The starting design is a 94-residue minibinder that lays its first and fourth helices, along with nearby loops, against a largely helical target, a P27 family phage terminase small subunit from Bradyrhizobium. All structures here are computed models, and the binding outcomes are predictions drawn from them, not measurements.

Target sequence: MTKSNGTAPKHLRKESGEFFKHVMRDFDLDEHHVILLTKACEALDRIEEARAAIKTHGLTYTDRFGTPRARTEVAIERDNRLAVARLFRELGLDLAADGKTAPPALPANR

Starting binder: QERDREIILARFEFAFDQLFPDYEEDGEFSFEDLLKADPEEFEERIRELIRKNPEDYDGYSPDDLEDLIYFAMTFQYYAKNDKFRLKFKEDEEQ

In silico complex, binder last:
Amino acid sequence: MTKSNGTAPKHLRKESGEFFKHVMRDFDLDEHHVILLTKACEALDRIEEARAAIKTHGLTYTDRFGTPRARTEVAIERDNRLAVARLFRELGLDLAADGKTAPPALPANR
Amino acid sequence: QERDREIILARFEFAFDQLFPDYEEDGEFSFEDLLKADPEEFEERIRELIRKNPEDYDGYSPDDLEDLIYFAMTFQYYAKNDKFRLKFKEDEEQ
């Protein structure tokens, strides 16, 4: 799906789905940008789900042998936090350029 | 036009909270106050947040941490400078 009528993909959670809809409505995105936006929203959902699981169950669980194990959600949160940062950086460059021209200068911290 | 940017900013605030947990709980500034800071002050506050919360950041290489910080700096830049160019599709179709 790349064409939107104000709907978000059904698999997105509420918060990321609302973000998706607002960006699609207000910006003129190419197909590549829609893919990036979708993946950013999916990553945001994974973070939200992982944090909720950690808040509900803690950082560990006890396996069937009584041994504490780190929940996989800890790694999911960390990996997807980085993914969001990279996807938004990629998306933000293209949005600033209107998808047609060279991007504007980004603030350089290096 | 400004309302739409505020909605997008609120969604980026949500994303910012997900990437930098405990920011408002640990800081003396609201997210809005942080956006008003100089870029150098903003960066230092983010780096301090990372140093103060190693449990949230120990899994990242230094290069990955710089990517997270760069996201925050880029977000501040766009929010402060109103650089999102909101072009309604109808206006562009003429």
């Amino acid at each position: 799906m790349t064409k939107s009528n104000g709907t978000a993909p059904k698999h997105l959670r509420k918060e990321s789905g609302e973000f998706f809809k607002h960006v699609m409505r207000d910006f003129d995105l190419d197909e590549h940008h829609v893919i990036l936006l979708t993946k950013a929203c999916e990553a945001l959902d994974r973070i939200e789900e992982a944090r909720a699981a950690i808040k509900t169950h803690g950082l560990t669980y006890t396996d069937r042998f009584g041994t504490p194990r780190a929940r996989t959600e800890v790694a999911i949160e960390r990996d997807n936090r980085l993914a969001v940062a990279r996807l938004f950086r990629e998306l933000g460059l293209d949005l600033a350029a209107d998808g047609k021209t060279a991007p504007p200068a980004l603030p350089a911290n290096r | 036009q400004e309302r739409d940017r505020e909605i997008i900013l609120a969604r980026f605030e949500f994303a910012f909270d997900q990437l930098f947990p405990d920011y408002e709980e640990d800081g003396e500034f609201s997210f809005e106050d942080l956006l008003k800071a100089d870029p150098e002050e903003f960066e230092e506050r983010i780096r301090e947040l990372i140093r103060k919360n190693p449990e949230d950041y120990d899994g990242y290489s230094p290069d990955d941490l710089e990517d997270l910080i760069y996201f925050a700096m880029t977000f501040q830049y766009y929010a402060k400078n109103d650089k999102f160019r909101l072009k309604f599709k109808e206006d562009e179709e003429q």

On the binder's first helix, Phe12 rests against target Phe19 and Phe88, and Leu19 against target Val84 and Ala85. From a loop, binder Tyr60 reaches target Arg78 and Arg81. On the binder's fourth helix, Asp67 forms a salt bridge with target Arg86, Tyr70 lies against target Arg89 and Leu106, and Phe71 meets target Ala85 and Phe88.

We begin with Y78I/N81R, and my read is a probable gain in predicted affinity. On the fourth helix, binder Tyr78 gives up its hydrogen bond to the backbone of target Gly92, while the isoleucine settles against target Phe88 and Leu93, suitably nonpolar neighbors. Binder loop residue 81, previously without steady contact, now grazes target Phe27. The pose shifts, and binder Gln18 gains a hydrogen bond to the backbone of target Leu44. Neither swap can claim the credit alone, and the pair becomes the running best.

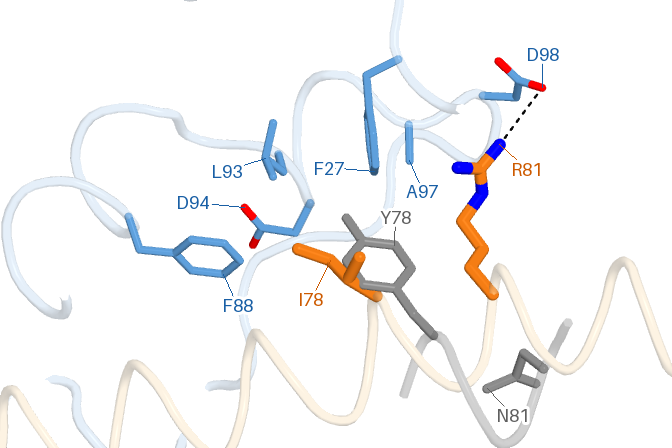
Y78I/N81R near target Phe27, Phe88 and Leu93, with the old binder laid onto the new pose, old side chains gray, new ones orange and target residues blue. Only one of the repeated predictions is pictured each time, with dashes for its possible hydrogen bonds; the text follows the consensus of the predictions, so the two can differ.

Introduced into the running best, Y70R/I78M produces a predicted loss in binding. Binder Tyr70 lies against target Arg89 and Pro103, whereas arginine puts a positive charge beside that same Arg89, a plausible source of repulsion. Methionine at binder position 78 loses target Phe88 and only brushes Leu93. The pair is set aside.

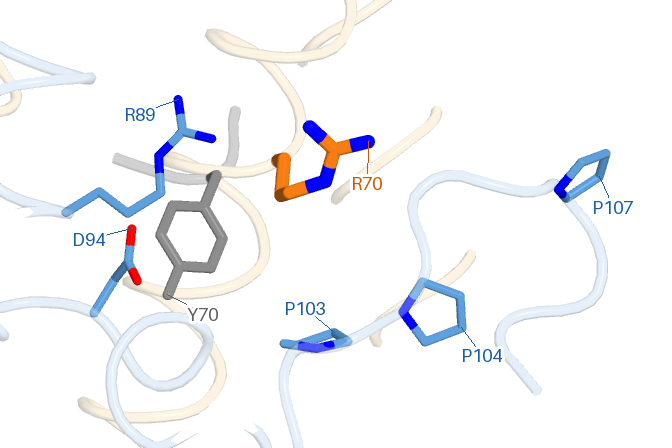
Y70R with target Arg89, Pro103 and Pro104.

For F14Y/G59N, the computed outcome is negative for binding. On the binder's first helix, tyrosine keeps the phenylalanine's contacts with target Glu15 and Ser16 but loses Leu44, and its hydroxyl finds no hydrogen bond across the interface. Binder loop residue Asn59 fits closer to target Arg78 than glycine does, though replacing glycine may strain a loop. We keep neither.

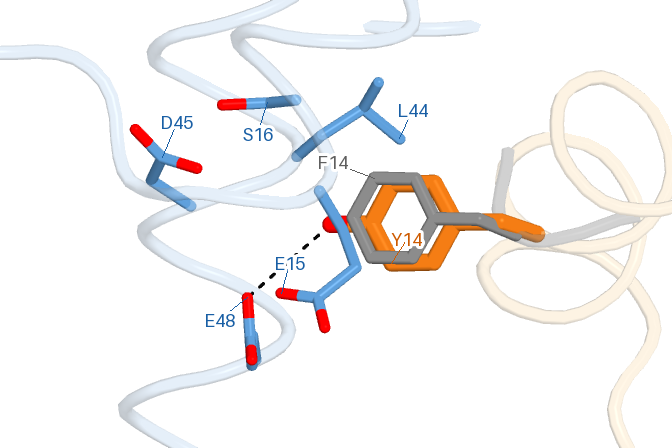
F14Y with target Glu15, Ser16 and Leu44.

Introducing Q18I/Y60F lowers the modeled affinity. Both swaps remove polar groups. Isoleucine at binder position 18, on the first helix, still meets target Leu44 and Ile47 but lacks glutamine's side-chain hydrogen bonds to Arg51 and the Leu44 backbone. Binder Phe60 stays against target Arg78 and Arg81 without tyrosine's hydrogen bonds to them. Packing alone seems a poor substitute, and the running best stands.

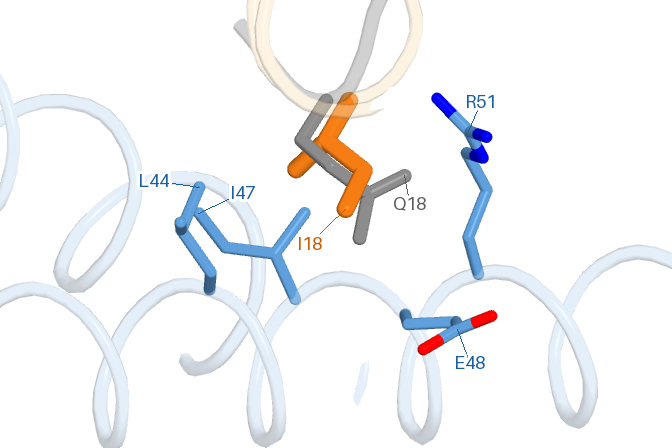
Q18I with target Leu44, Ile47 and Arg51.

In the R11G/F14R variant, predicted recognition of the target is better. Binder Arg11 has a salt bridge to target Glu18 but also sits near the like-charged Arg25; glycine removes both and just touches target Phe19. At binder position 14, arginine trades the contact with target Leu44 for a hydrogen bond to Ser16 and salt bridges to Asp45 and Glu48. The pose shifts, pairing binder Asp4 with target Arg25. Matching a positive side chain to an acidic patch is an attractive explanation, though the swaps are not separated. Both enter the running best.

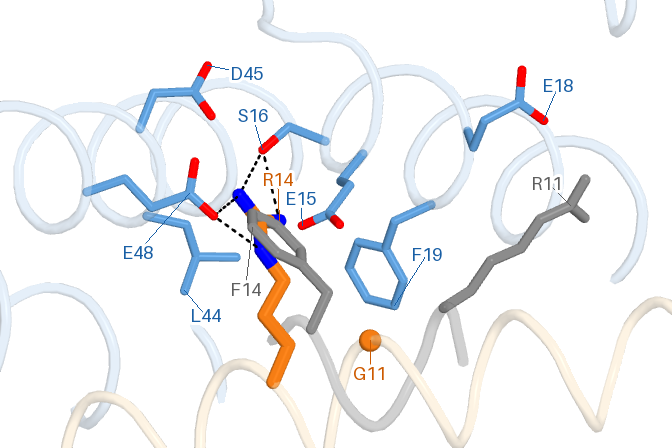
R11G/F14R with target Ser16, Glu18, Phe19, Asp45 and Glu48.

Relative to this new running best, I8L/D67E seems in the model to disfavor complex formation. On the first helix, binder Ile8 fits against target His22, Val23 and Asp26, while leucine moves to Phe19 and Phe27. Glutamate at binder position 67 keeps aspartate's salt bridge to target Arg89 but loses the one to Arg86. Conservative swaps can still change partners, and these are dropped.

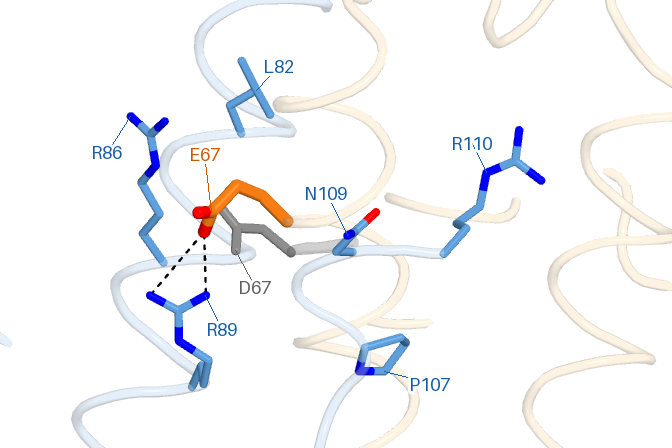
D67E with target Leu82, Arg86 and Arg89.

My read on M73L/D82F is probably no real difference in predicted affinity. Leucine, like methionine, lies against target Pro104 from the binder's fourth helix. Binder loop residue 82 exchanges its salt bridge with target Lys100 for a glancing contact with Phe27. Binder Asp63 also lets go of target Asn109, so these polar contacts may be dispensable, or offset by new packing around binder Phe12. The running best is unchanged.

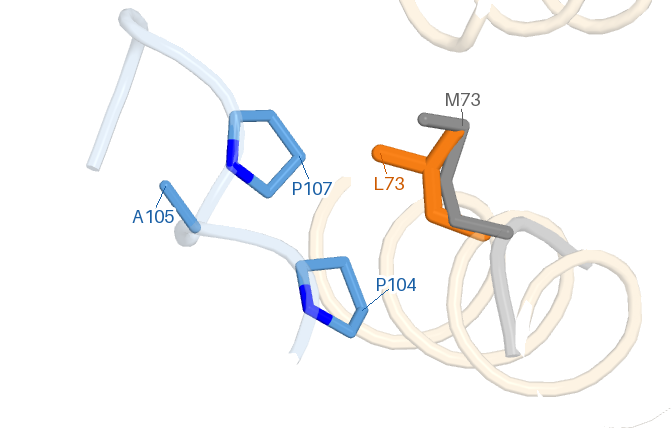
M73L with target Pro104, Ala105 and Pro107.

In the next round, I8L/E66D produces a computed loss in binding. Binder Leu8 again leaves target His22, Val23 and Asp26, this time for Phe27, and the shifted pose breaks binder Asp4's salt bridge to target Arg25. Binder position 66 only skims the target around Pro107 with either acid. Leucine's recurrence casts suspicion on it without isolating it. Neither swap stays.

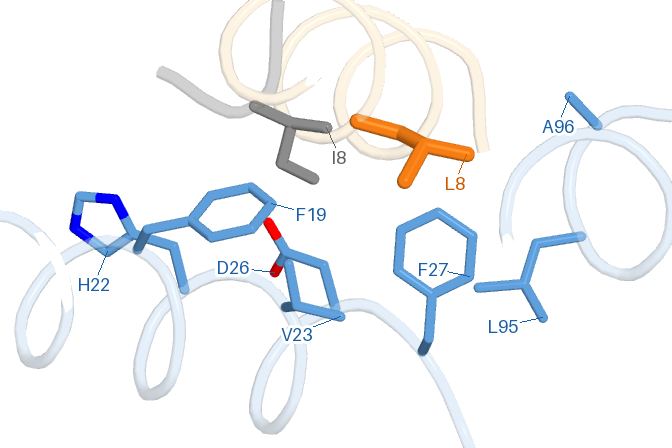
I8L with target His22, Val23, Asp26 and Phe27.

Computed against the running best, D4Q/I7E comes out flat for binding. On the binder's first helix, Gln4 loses the salt bridge to target Arg25 but escapes the like charge of Asp26. Binder Glu7 keeps isoleucine's contact with target His22 and takes over the bridge to Arg25. The acid has in effect moved one helical turn, which may explain the tie. We retain the running best.

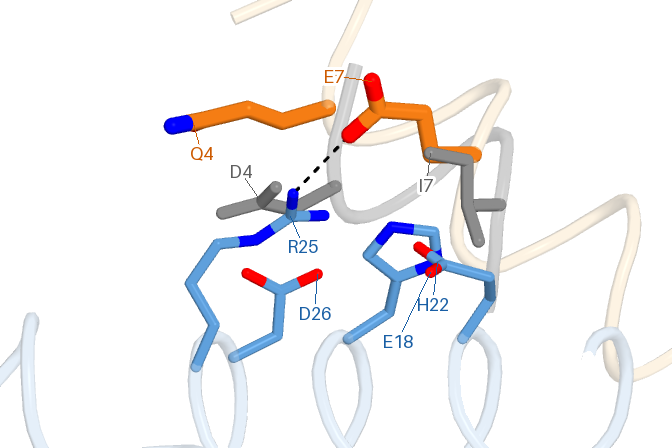
D4Q/I7E with target His22, Arg25 and Asp26.

Introducing D38S/F88L lowers the predicted affinity. Both binder positions lie in loops and have no steady target contact before or after. Elsewhere, binder Asp63 loses target Asn109 and binder Tyr70 loses target Pro104, but the contacts do not explain why. The swaps are discarded.

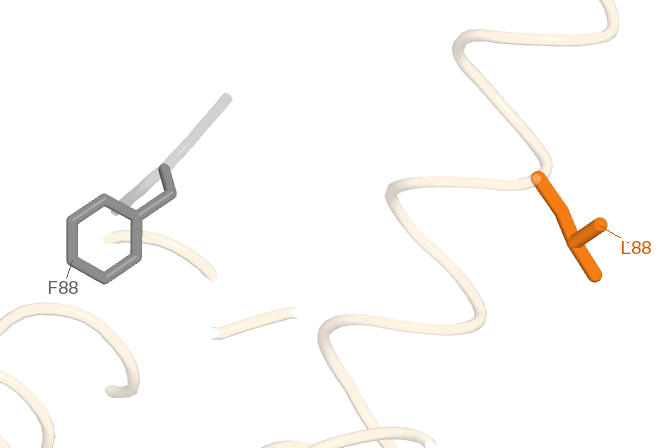
F88L, with the old binder laid onto the new pose and no target residue near enough to draw.

With Y60S/T74V, modeled recognition of the target is much poorer. Binder Tyr60 lies along target Arg78 and Arg81 and hydrogen-bonds to the Arg78 backbone; the short serine touches Leu82 instead. Binder Leu19 also loses its backbone hydrogen bond to target Arg81. On the fourth helix, binder Val74 packs more closely than threonine, against target Leu93 and Leu95, but the pair is left behind. Together with Y60F, this suggests a role for both ring and hydroxyl.

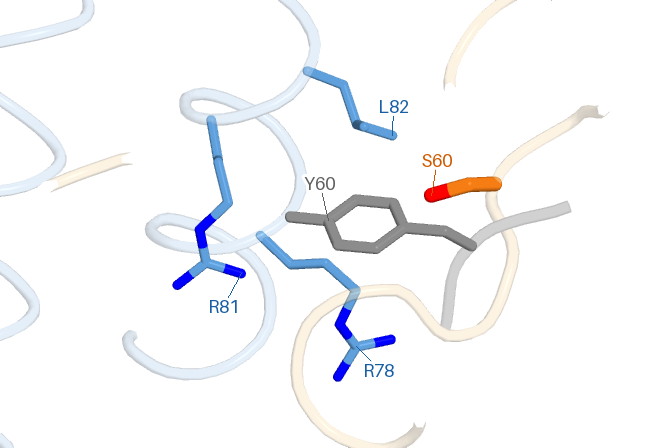
Y60S with target Arg78, Arg81 and Leu82.

Relative to the running best, F12W/Y70W is predicted to disfavor complex formation. Binder Phe12 nestles among target Phe19, Phe88 and Leu93, but tryptophan keeps only Phe88. Binder Tyr70 spans target Arg89 and the loop from Pro104 to Pro107, but tryptophan keeps only Arg89. The larger rings apparently fit less well, and neither is kept.

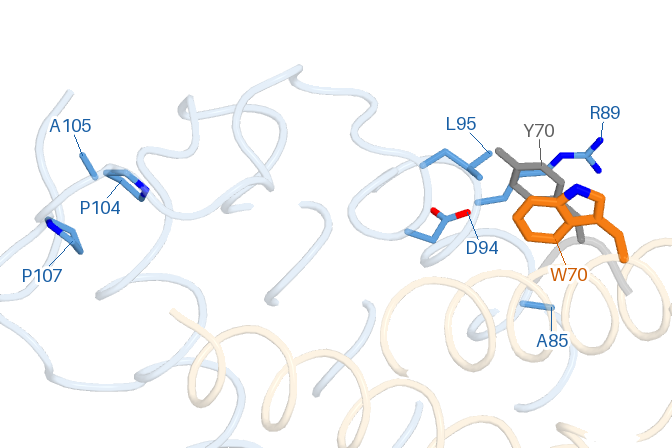
Y70W with target Arg89, Pro104, Ala105 and Pro107.

My read on I7M/L68V is a probable large loss in predicted affinity. In the running best, binder Ile7 rests on target His22, and binder Leu68, on the fourth helix, lightly touches target Arg81, Leu82 and Ala85. The variant cannot be placed reliably, so its contacts offer no explanation. Valine's lower helix preference could matter, but that is conjecture. The running best holds.

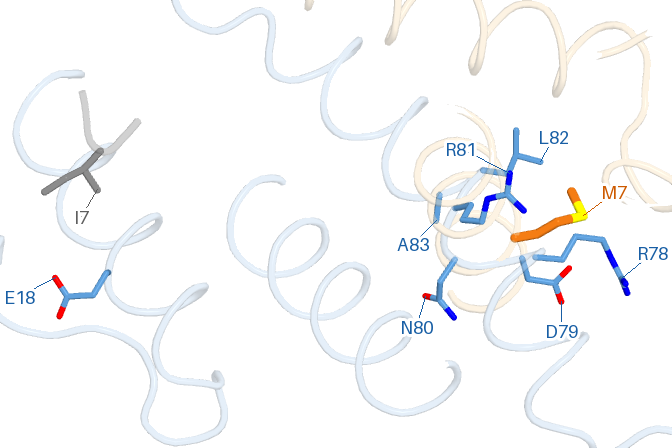
I7M, with the variant laid onto the earlier design's pose, near target Glu18, Arg78, Arg81 and Leu82.

Introduced into the running best, F71L/I78V produces a large predicted loss in binding. Binder Leu71 keeps phenylalanine's partners, target Ala85 and Phe88, and adds Val84. Binder Val78 leans on target Asp94, where isoleucine grazes Leu93 and Asp94. Nearby, binder Phe12 loses target Phe88 and binder Leu19 loses target Ala85, so the smaller side chains may unsettle the shared hydrophobic cluster. Both are dropped.

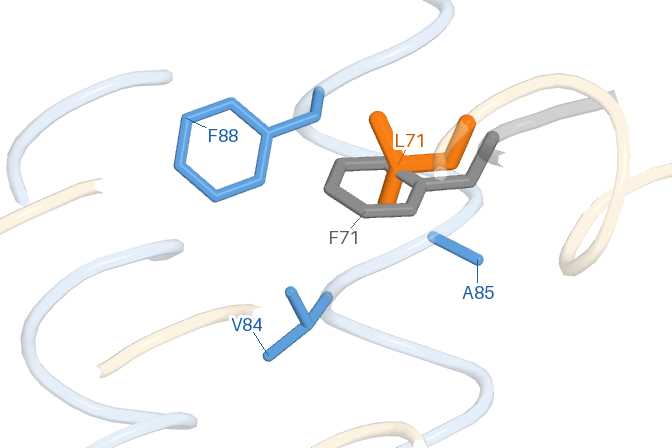
F71L with target Val84, Ala85 and Phe88.

For D63E/I78Y, the computed outcome is strongly negative for binding. On the fourth helix, binder Glu63 loses aspartate's hydrogen bond to target Asn109, although the flat rounds lose it too. The restored binder Tyr78 meets target Ala96 instead of Leu93 and Asp94. As the pose shifts, binder Arg81 loses its hydrogen bond to the backbone of target Asp94 and its salt bridge to Asp98, perhaps the greater cost. Neither swap is adopted.

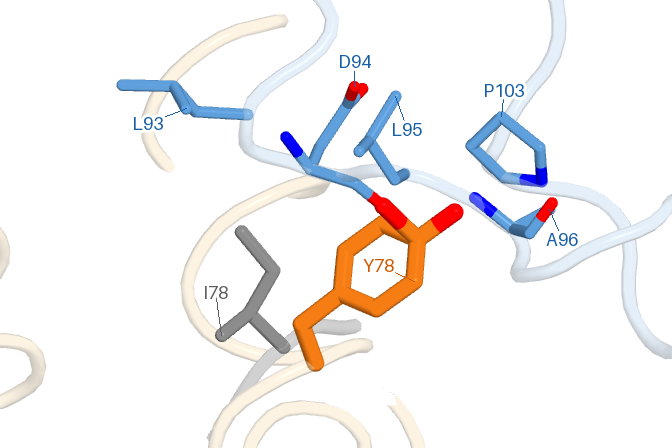
I78Y with target Leu93, Asp94 and Ala96.

Introducing R14Y/Y70F sharply lowers the modeled affinity. Binder Tyr14 lies against target Glu15, Ser16 and Leu44 but cannot reproduce arginine's salt bridges to Asp45 and Glu48, which supports the case for a positive charge here. Binder Phe70 retains target Arg89, Pro104 and Leu106 while losing Ala105 and Pro107. The running best stays.

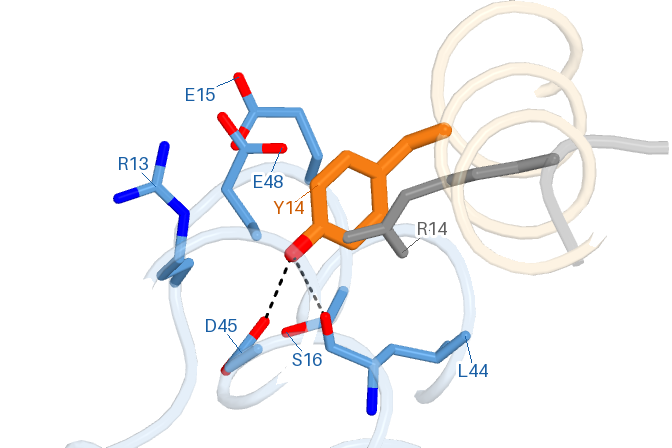
R14Y with target Ser16, Leu44, Asp45 and Glu48.

In the D67W/R81Y variant, predicted recognition is much poorer. Binder Trp67 spreads across target Leu82, Arg86, Arg89, Pro107 and Asn109 but forfeits aspartate's salt bridges to the arginines. Binder Tyr81 rests on target Thr101 in place of arginine's bonds to Asp94 and Asp98. Broad contact seems unable to replace complementary charge, and we discard the pair.

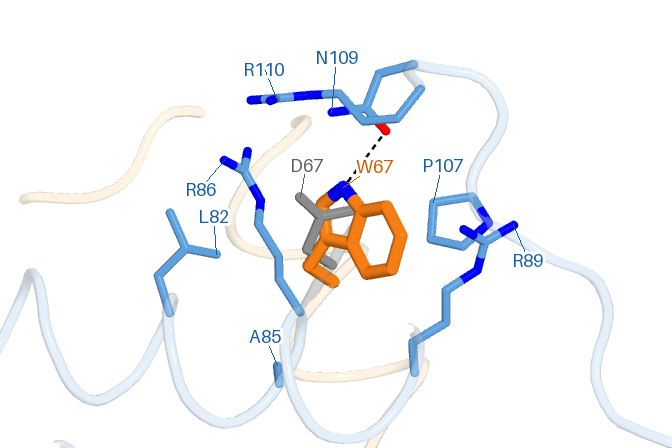
D67W with target Leu82, Arg86, Arg89, Pro107 and Asn109.

Relative to the running best, D4R/I78R seems in the model to disfavor complex formation strongly. Binder Arg4 gives up aspartate's contact with target His22 and bridge to Arg25, only skimming Asp26. Unlike in the D4Q/I7E round, no nearby acid takes over. Binder Arg78, like isoleucine, grazes target Leu93 and Asp94 and forms no salt bridge, while binder Arg81 loses its hydrogen bond to the Asp94 backbone. Neither arginine is carried forward.

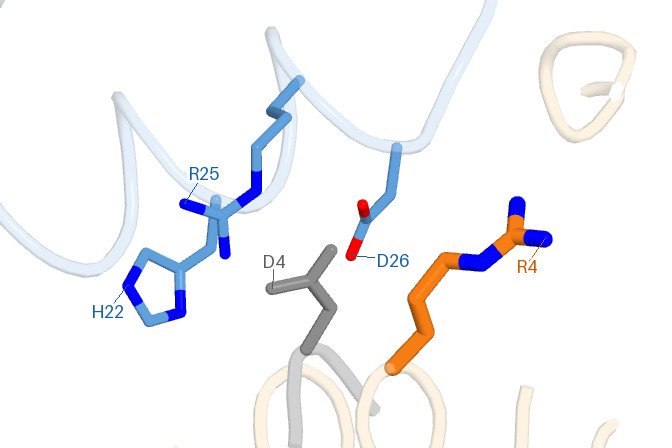
D4R with target His22, Arg25 and Asp26.

My read on G11W/F71Q is a probable large loss in predicted affinity. No trustworthy pose emerges, so we can reason only from the old contacts. Binder Gly11 lies near target Phe19, where tryptophan may be awkward to fit, and glutamine puts a polar group where binder Phe71 meets the nonpolar target Ala85 and Phe88. The running best is retained.

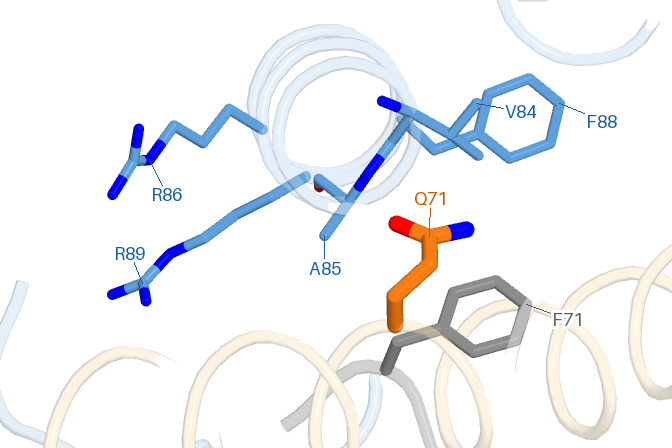
F71Q with target Val84, Ala85 and Phe88.

The overall best design carries R11G/F14R/Y78I/N81R. Its predicted binding is far better than that of the starting design, and its interface is modeled with confidence.

Final binder: QERDREIILAGFERAFDQLFPDYEEDGEFSFEDLLKADPEEFEERIRELIRKNPEDYDGYSPDDLEDLIYFAMTFQYIAKRDKFRLKFKEDEEQ

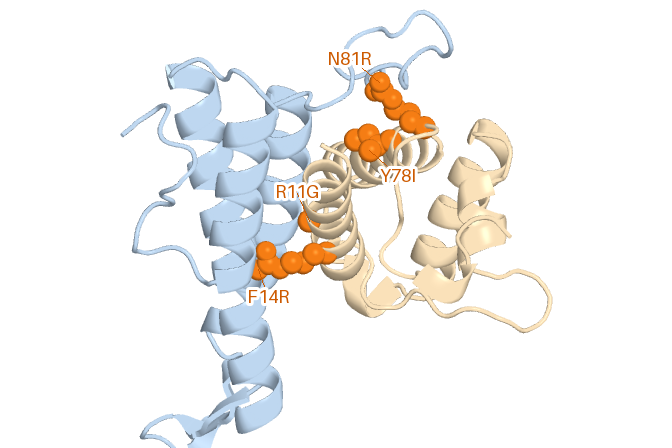
The whole final complex, with the target pale blue, the binder pale orange and side chains that differ from the start as orange spheres.

What does this target want from a binder? Because the swaps come in pairs, each preference is an inference. The predictions favor a hydrophobic center, with binder Phe12, Leu19 and Phe71 covering target Phe19, Val84, Ala85, Phe88 and Leu93, flanked by isoleucines at binder positions 8 and 78. They favor binder Tyr60 against target Arg78 and Arg81, binder Tyr70 between target Arg89 and the proline-rich loop, and a polar binder Gln18 near target Arg51.

Around that center, the predictions favor matched charges: binder Arg14 for target Asp45 and Glu48, binder Arg81 for target Asp98, binder Asp67 for target Arg86 and Arg89, and an acid at binder position 4 or 7 for target Arg25. Glycine serves at binder position 11, while positions 73 and 82 appear more tolerant. The predictions argue against placing a positive charge beside target Arg89, exchanging the salt bridges at binder positions 14, 67 and 81 for aromatic bulk, and enlarging, shrinking or adding polarity to the central hydrophobic side chains.